Fitting a nanobody to the strands of a DUF4926 domain

How can a binder cover a surface that is oily and acidic at once? The site on this DUF4926 domain-containing protein, from a Chloroflexia bacterium, was made mostly of strands in which aspartate and glutamate sat among hydrophobic residues. Burying nonpolar side chains is generally favorable, but burying a carboxylate takes away its water and leaves it needing a partner.

Target sequence: MHEYDIVEVTSDHPELAPGLTSGTRGVIVDLPANSSVAAVEFALSGDIDVFLLDVGQLRPVNASNRQGFDISQD

Starting nanobody (VHH): QVQLVESGGGLVQAGGSLRLSCAASGSTSSISEEGWYRQAPGKERELVAAITKRIGQTYYADSVKGRFTISRDNAKNTVYLQMNSLKPEDTAVYYCAAHLAGRIGLYWGQGTQVTVSS

This is the structural model for those sequences.
């Protein structure tokens, strides 16, 4: 699992946002070394927000998705 | 564009306290997450604490949990790191960083030195 991977949450997180349910997809925007937590960006109901999630609550959504996009940034 | 300016670093005795500030200017409405990182000589930069803008979730590295507190003053666009019970192992350059919604990468401040003497 790497920064800017597309991931999905594996459970519902109503305490974070009502629309953040199992299977909701987001983009990892910060995954520091030696951290059990990732910052994940979601677009929910037209809003773009970041939530902190335990990496164990995330699943990569197909590694091949990176082939079509260059999301790296200087 | 966002500019981040850290302040509050310095020399302090072990057991002492410091409060770091990170003032953000520019396109601050796009900030979605901010954090404090640190880098000691010969070590990789590590996350110390983070806070999210919308609901204010906080995260702390195990090494600082219970001693450090991150907070945000939205009116001032400023994030703080209250560091209590400082140890020599906390000696590092402390960096503020922000993620902007829809952008790739983190925006970094220039860093502020914290030195904890025994």
């Amino acid at each position: 699992m790497h920064e800017y991977d597309i991931v999905e949450v594996t459970s519902d997180h109503p305490e974070l946002a009502p629309g953040l349910t199992s299977g909701t997809r987001g983009v990892i925007v910060d995954l520091p070394a030696n951290s059990s937590v990732a910052a994940v960006e979601f677009a929910l109901s037209g809003d773009i927000d970041v939530f902190l999630l335990d990496v164990g609550q995330l699943r990569p959504v197909n590694a091949s998705n990176r082939q079509g996009f260059d999301i790296s940034q200087d | 564009q966002v500019q981040l300016v850290e302040s509050g670093g310095g020399l302090v005795q072990a057991g002492g306290s410091l409060r770091l500030s990170c003032a953000a200017s520019g396109s601050t409405s796009s900030i979605s997450e901010e954090g404090w990182y640190r880098q000691a000589p010969g070590k990789e930069r590590e996350l110390v604490a983070a806070i999210t803008k919308r609901i204010g979730q906080t995260y702390y590295a195990d090494s600082v949990k219970g001693r450090f507190t991150i907070s945000r003053d939205n009116a001032k666009n400023t994030v703080y790191l209250q560091m209590n019970s400082l140890k020599p192992e906390d000696t590092a350059v402390y960096y503020c960083a922000a993620h902007l919604a829809g952008r790739i990468g983190l925006y970094w401040g220039q860093g502020t030195q914290v030195t904890v003497s025994s």

All structures and binding outcomes here came from computation, not from experiment. Residues were numbered sequentially along each chain, without an antibody numbering scheme. Every substitution was made in the nanobody, and each variant was built on and compared with the template, meaning the best design so far.

1. The first variant combined Arg54 to Lys in CDR2 with Ile104 to Arg in CDR3. Arg54 had formed salt bridges with target Asp47 and Asp49, while Ile104 had rested against target Tyr4 and Ile71. Predicted affinity rose, and this variant became the template. Lys54 kept the bridge to Asp49 and reached target Phe51, while Arg104 preserved the isoleucine's contacts and hydrogen-bonded to the backbone of target Phe69. Both side chains offer a nonpolar stem with a positive tip, plausibly suiting this mixed surface, but neither could be credited alone.

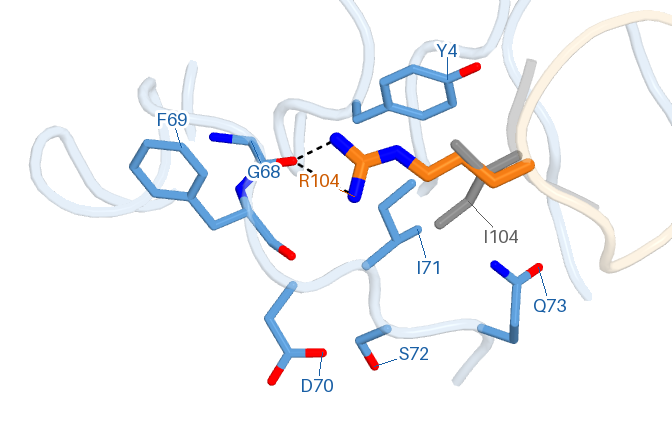
Ile104 to Arg near target Tyr4, Phe69 and Ile71, with the old side chain in gray, the new one in orange and target residues in blue. In every panel, a dashed line is a polar contact in that particular model; the discussion ignores those that don't recur across predictions.

2. In CDR3, Ala101 to Pro was paired with Gly102 to Leu. The alanine had touched target Ile48, and the glycine backbone had hydrogen-bonded to target Glu41. The modelled interface deteriorated. The hydrogen bond survived and both new residues met Ile48, but nanobody Arg104 and Gly105 lost hold of target Tyr4, which Arg103 now touched. Nanobody Lys54 also left target Phe51. Added bulk or stiffness had probably rearranged the loop.

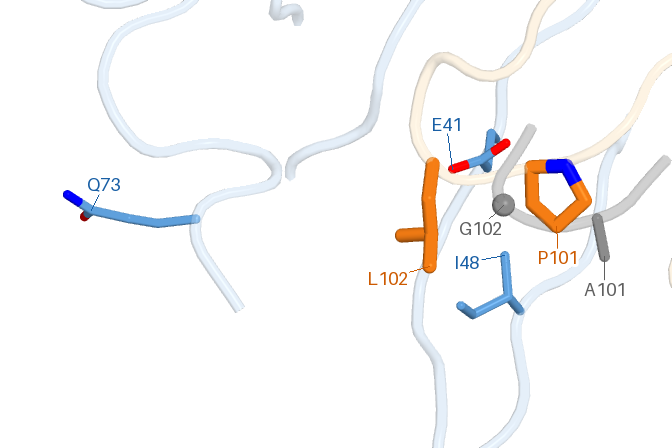
Ala101 to Pro and Gly102 to Leu, beside target Glu41 and Ile48.

3. Gly102 to Leu was then tested alone, at the residue whose backbone bonded to target Glu41. The predicted loss was large. The model could not place the nanobody reliably, so no new contacts could be read. Leucine may have crowded the loop or disfavored a bend open to glycine, and the neighboring proline had apparently softened that effect in the previous variant.

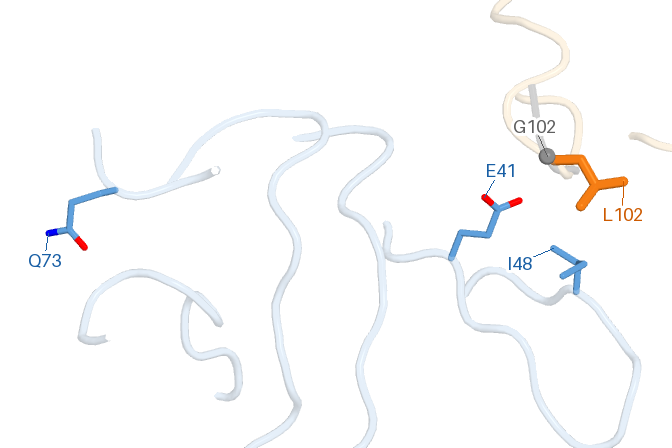
Gly102 to Leu, with target Glu41, Ile48 and Gln73.

4. Arg104 to Tyr replaced the side chain that lay against target Tyr4 and Ile71 and bonded to the Phe69 backbone. Predicted affinity held about steady, and the template was retained. Tyrosine kept only the Tyr4 contact, suggesting that the positive charge and the other interactions were dispensable, or that the ring made up for them.

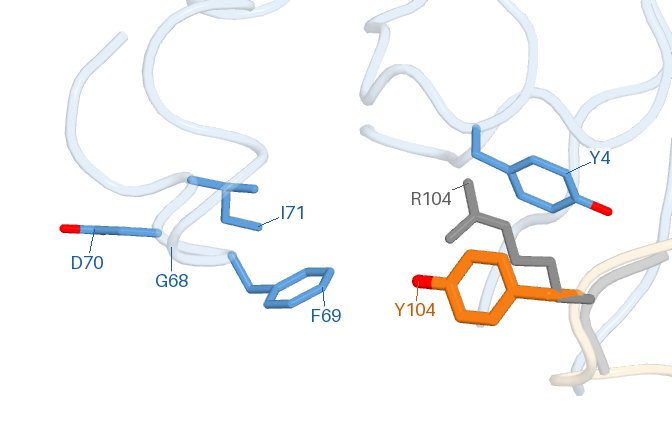
Arg104 to Tyr, with target Tyr4, Phe69 and Ile71.

5. Arg104 to Trp put a larger ring in the same spot by target Tyr4, Phe69 and Ile71. This variant was less likely to bind, by the model. Tryptophan also touched only Tyr4, so the contacts did not explain why it fared worse than tyrosine. Its bulk may have been harder to accommodate.

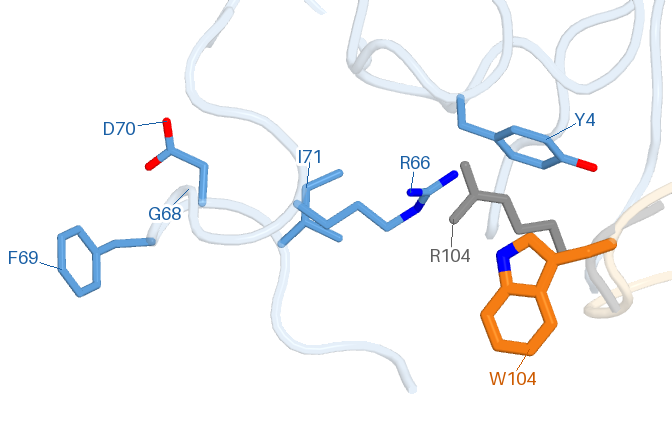
Arg104 to Trp among target Tyr4, Arg66, Phe69 and Ile71.

6. Gly102 to Pro returned to the backbone partner of target Glu41. The substitution was predicted to diminish binding. Proline, which has no amide hydrogen to donate, lost that bond and leaned on target Ile48. Nanobody Arg103 took over the bond to Glu41 and touched target Val27, while Arg104 and Gly105 left target Tyr4 and Lys54 left target Phe51. As with leucine, the loop seemed unable to take the new residue without shifting.

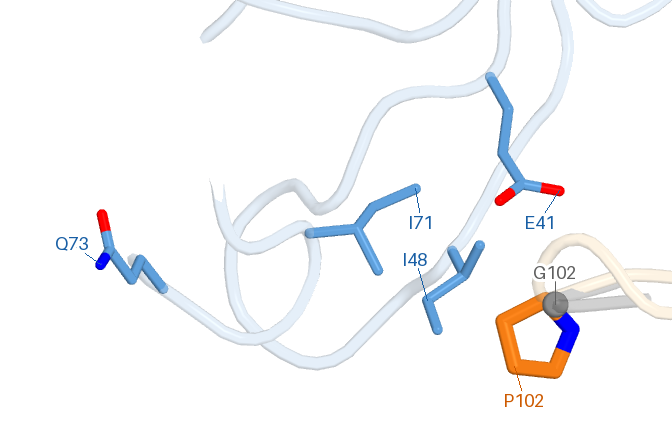
Gly102 to Pro, near target Glu41, Ile48 and Ile71.

7. Ile55 to Thr in CDR2 came with Arg104 to Lys. The isoleucine had covered target Leu16 and Phe51, and the arginine had engaged target Tyr4, Phe69 and Ile71. Predicted affinity fell. Thr55 reached only Phe51, Lys104 reached only Tyr4, and nanobody Lys54 lost Phe51. Since tyrosine at 104 had shed the same contacts harmlessly, the smaller, more polar residue at 55 was the likelier cause, though it was not tested alone.

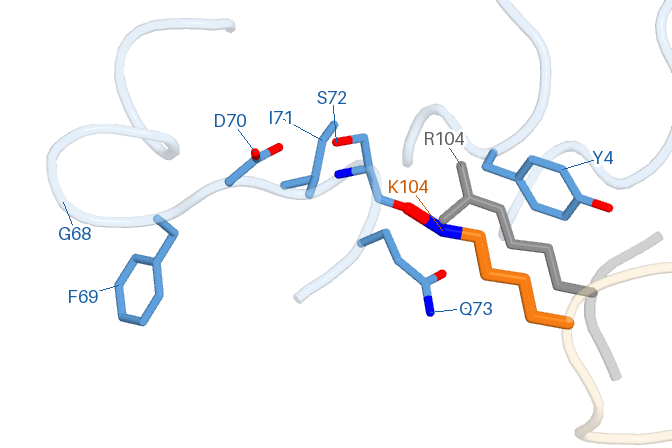
Arg104 to Lys, with target Tyr4, Phe69 and Ile71.

8. Gly105 to Pro altered a CDR3 residue whose backbone hydrogen-bonded to target Tyr4. The model saw little change in binding, so the template stayed. Proline lost the bond and only grazed Tyr4, but nanobody Arg104 gained a salt bridge to target Glu41. One interaction may have offset the other.

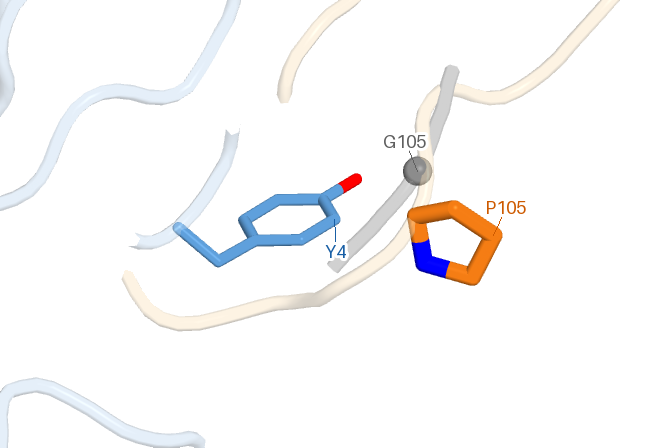
Gly105 to Pro next to target Tyr4.

9. Gln57 to Tyr changed a CDR2 residue that lay against target Phe51 and Leu52 and hydrogen-bonded to the Leu52 backbone. Predicted affinity fell sharply, and no dependable docked structure emerged. A flexible amide can pair with exposed backbone at a distance and angle that a rigid phenol may be unable to match, which could explain the result.

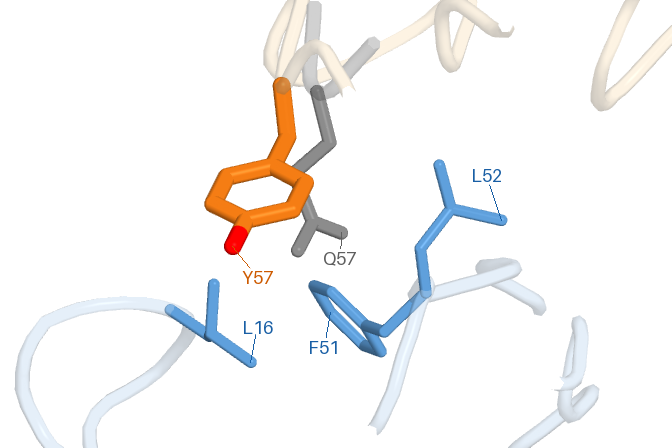
Gln57 to Tyr, with target Leu16, Phe51 and Leu52.

10. Lys54 to Asp was combined with Thr58 to Ile, both in CDR2. The lysine had bridged to target Asp49 and touched Phe51, whereas the threonine had only brushed target Leu52. The result was a predicted loss. Asp54 set its negative charge beside Asp49 and no longer reached Phe51, while Ile58 remained peripheral. Repulsion was the likely explanation, although the pairing left that unproven.

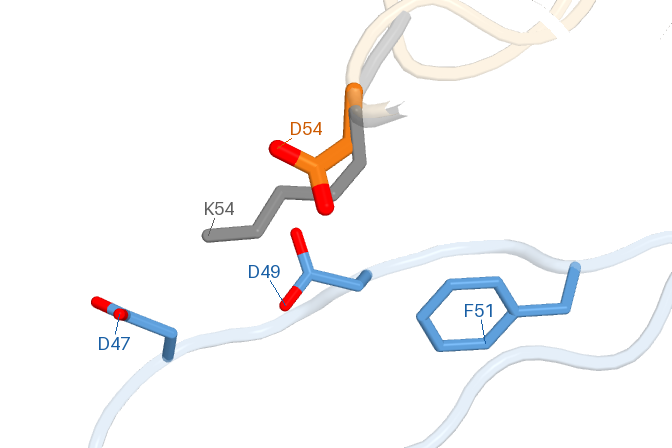
Lys54 to Asp, facing target Asp47, Asp49 and Phe51.

11. Glu33 to Tyr changed a CDR1 residue whose carboxylate sat close to that of target Asp30. The substitution was predicted to boost binding greatly, and the variant became the template. Tyrosine hydrogen-bonded to Asp30 and lay across it and target Ala39, Val50 and Leu52. It probably relieved repulsion and covered a hydrophobic patch in one step. The gain came even though nanobody Lys54 lost its salt bridge to target Asp49.

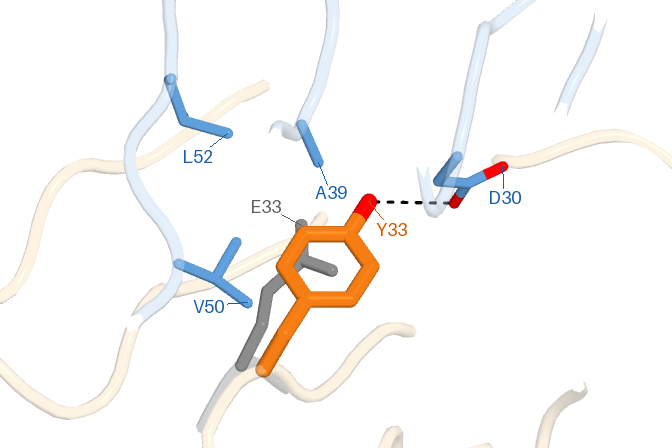
Glu33 to Tyr, with target Asp30, Ala39, Val50 and Leu52.

12. Tyr59 to Gln, in CDR2, replaced a ring resting on target Pro32, Ser35 and Val37. The modelled interface improved, and the substitution was carried into the template. Glutamine hydrogen-bonded to Ser35 and touched Val37 and target Leu52, while nanobody framework residue Leu47 gained a backbone hydrogen bond to target Asn34. The slimmer side chain may have let this polar target loop settle closer.

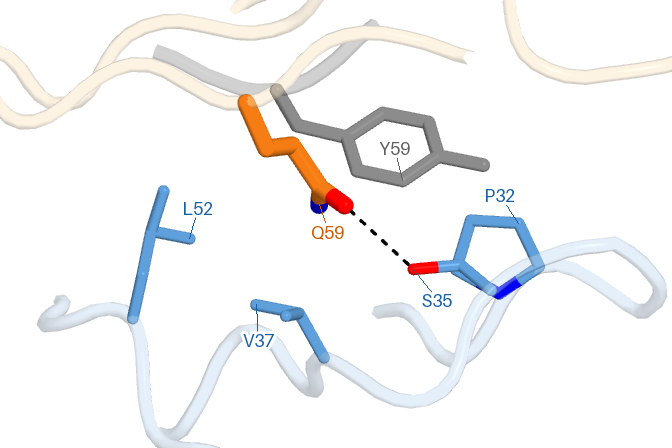
Tyr59 to Gln beside target Pro32, Ser35, Val37 and Leu52.

13. Tyr33 to Trp enlarged the ring that bonded to target Asp30 and covered Ala39, Val50 and Leu52. Predicted affinity was essentially unchanged, and tyrosine was kept. Tryptophan lay against Asp30, Ala39 and Val50 without the hydrogen bond or the Leu52 contact. Nanobody Thr52 also lost target Phe51, and Gln59 lost Leu52. Aromatic coverage therefore seemed to matter more than that particular bond.

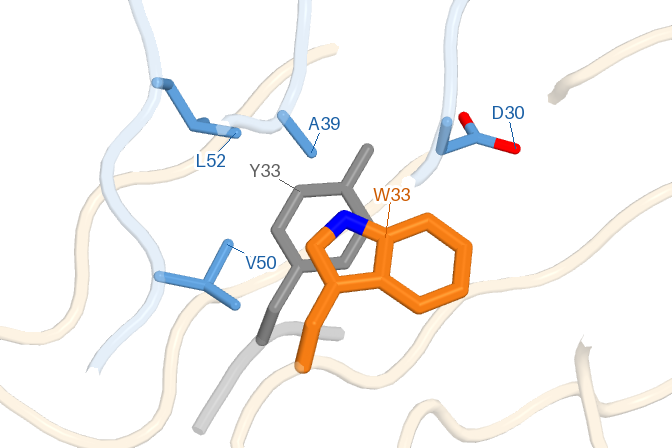
Tyr33 to Trp, with target Asp30, Ala39, Val50 and Leu52.

14. Gly102 to Ser was paired with Arg104 to Lys. In this template the glycine backbone still bonded to target Glu41, and the arginine touched only target Tyr4. There was no clear predicted gain or loss, and neither substitution was adopted. Both interactions persisted. Serine was apparently small enough to fit where leucine and proline had not, and the tolerance of lysine added to the suspicion that Thr55 had caused the earlier loss.

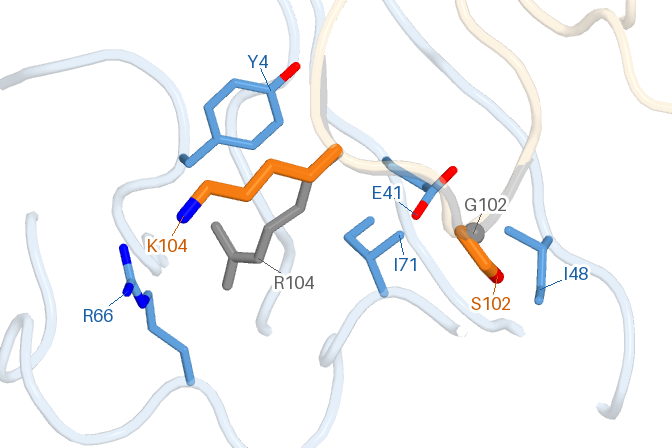
Gly102 to Ser and Arg104 to Lys near target Tyr4, Glu41 and Ile48, with the old binder laid onto the new pose.

15. Thr58 to Val exchanged a hydroxyl for a methyl group on a residue that scarcely reached target Leu52. The modelled interface was about as good as before, and threonine stayed. Valine was equally marginal, so its extra hydrophobicity probably had little to act on.

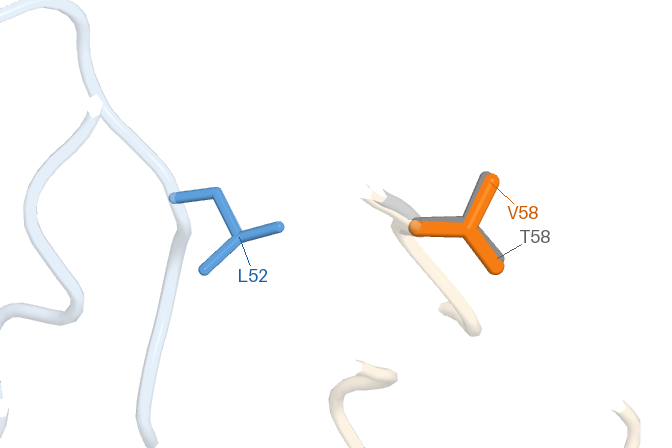
Thr58 to Val near target Leu52.

16. Tyr33 to Arg came with Thr58 to Ser. The tyrosine had engaged target Asp30, Ala39, Val50 and Leu52, and the threonine had skimmed Leu52. By the model, this variant was far less likely to bind. Arg33 formed a salt bridge with Asp30 and still met Ala39 and Val50, but not Leu52. Nanobody Leu47 and Gln59 lost their hydrogen bonds to target Asn34 and Ser35, and Thr52 left target Phe51. Ser58 stayed peripheral, so arginine was the likelier cause, perhaps because the salt bridge could not repay burying a charge on hydrophobic ground.

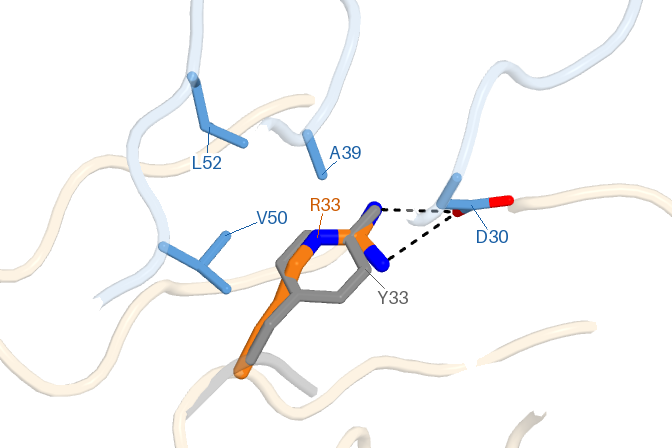
Tyr33 to Arg, with target Asp30, Ala39, Val50 and Leu52.

17. Tyr33 to Gln put a neutral amide in place of the ring spanning target Asp30, Ala39, Val50 and Leu52. Predicted affinity fell. Glutamine made only faint contact with these residues, and nanobody Thr52 lost target Phe51. Avoiding a negative charge was apparently not enough, as the patch also seemed to need a broad ring over it.

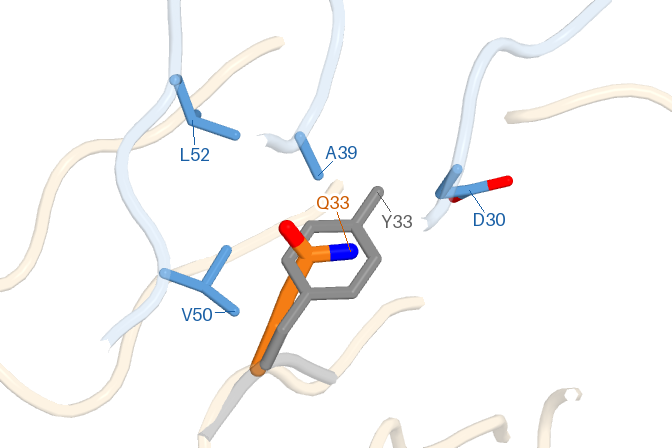
Tyr33 to Gln, with target Asp30, Ala39, Val50 and Leu52.

The best design overall was variant 12, which carried Glu33 to Tyr, Arg54 to Lys, Tyr59 to Gln and Ile104 to Arg. Its interface was modelled with confidence, and its predicted binding was far better than that of the starting nanobody.

Final sequence: QVQLVESGGGLVQAGGSLRLSCAASGSTSSISYEGWYRQAPGKERELVAAITKKIGQTQYADSVKGRFTISRDNAKNTVYLQMNSLKPEDTAVYYCAAHLAGRRGLYWGQGTQVTVSS

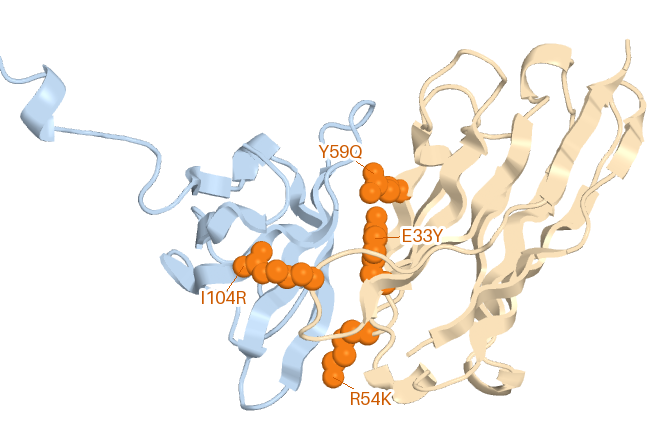
The whole final complex, with the target in pale blue, the binder in pale orange and the side chains that differ from the start as orange spheres.

Above all, the predictions favored an aromatic side chain, tyrosine or tryptophan, at nanobody position 33, over the patch formed by target Asp30, Ala39 and Val50. In CDR2 they favored Gln57 against the backbone of target Leu52 and Gln59 beside target Ser35. Paired substitutions pointed, less firmly, to a hydrophobic residue at 55 for target Leu16 and Phe51, and a long basic one at 54 near target Asp49. Position 58 appeared to contribute little.

In CDR3, the predictions favored a small residue at 102 whose backbone could bond to target Glu41, while arginine, lysine or tyrosine could serve at 104 against target Tyr4. The choices to avoid, by the model, were acids facing target Asp30 or Asp49, arginine or glutamine at 33, tyrosine at 57, leucine or proline at 102, and tryptophan at 104. Covering the hydrophobic surface while satisfying nearby polar groups appeared to matter more than collecting salt bridges.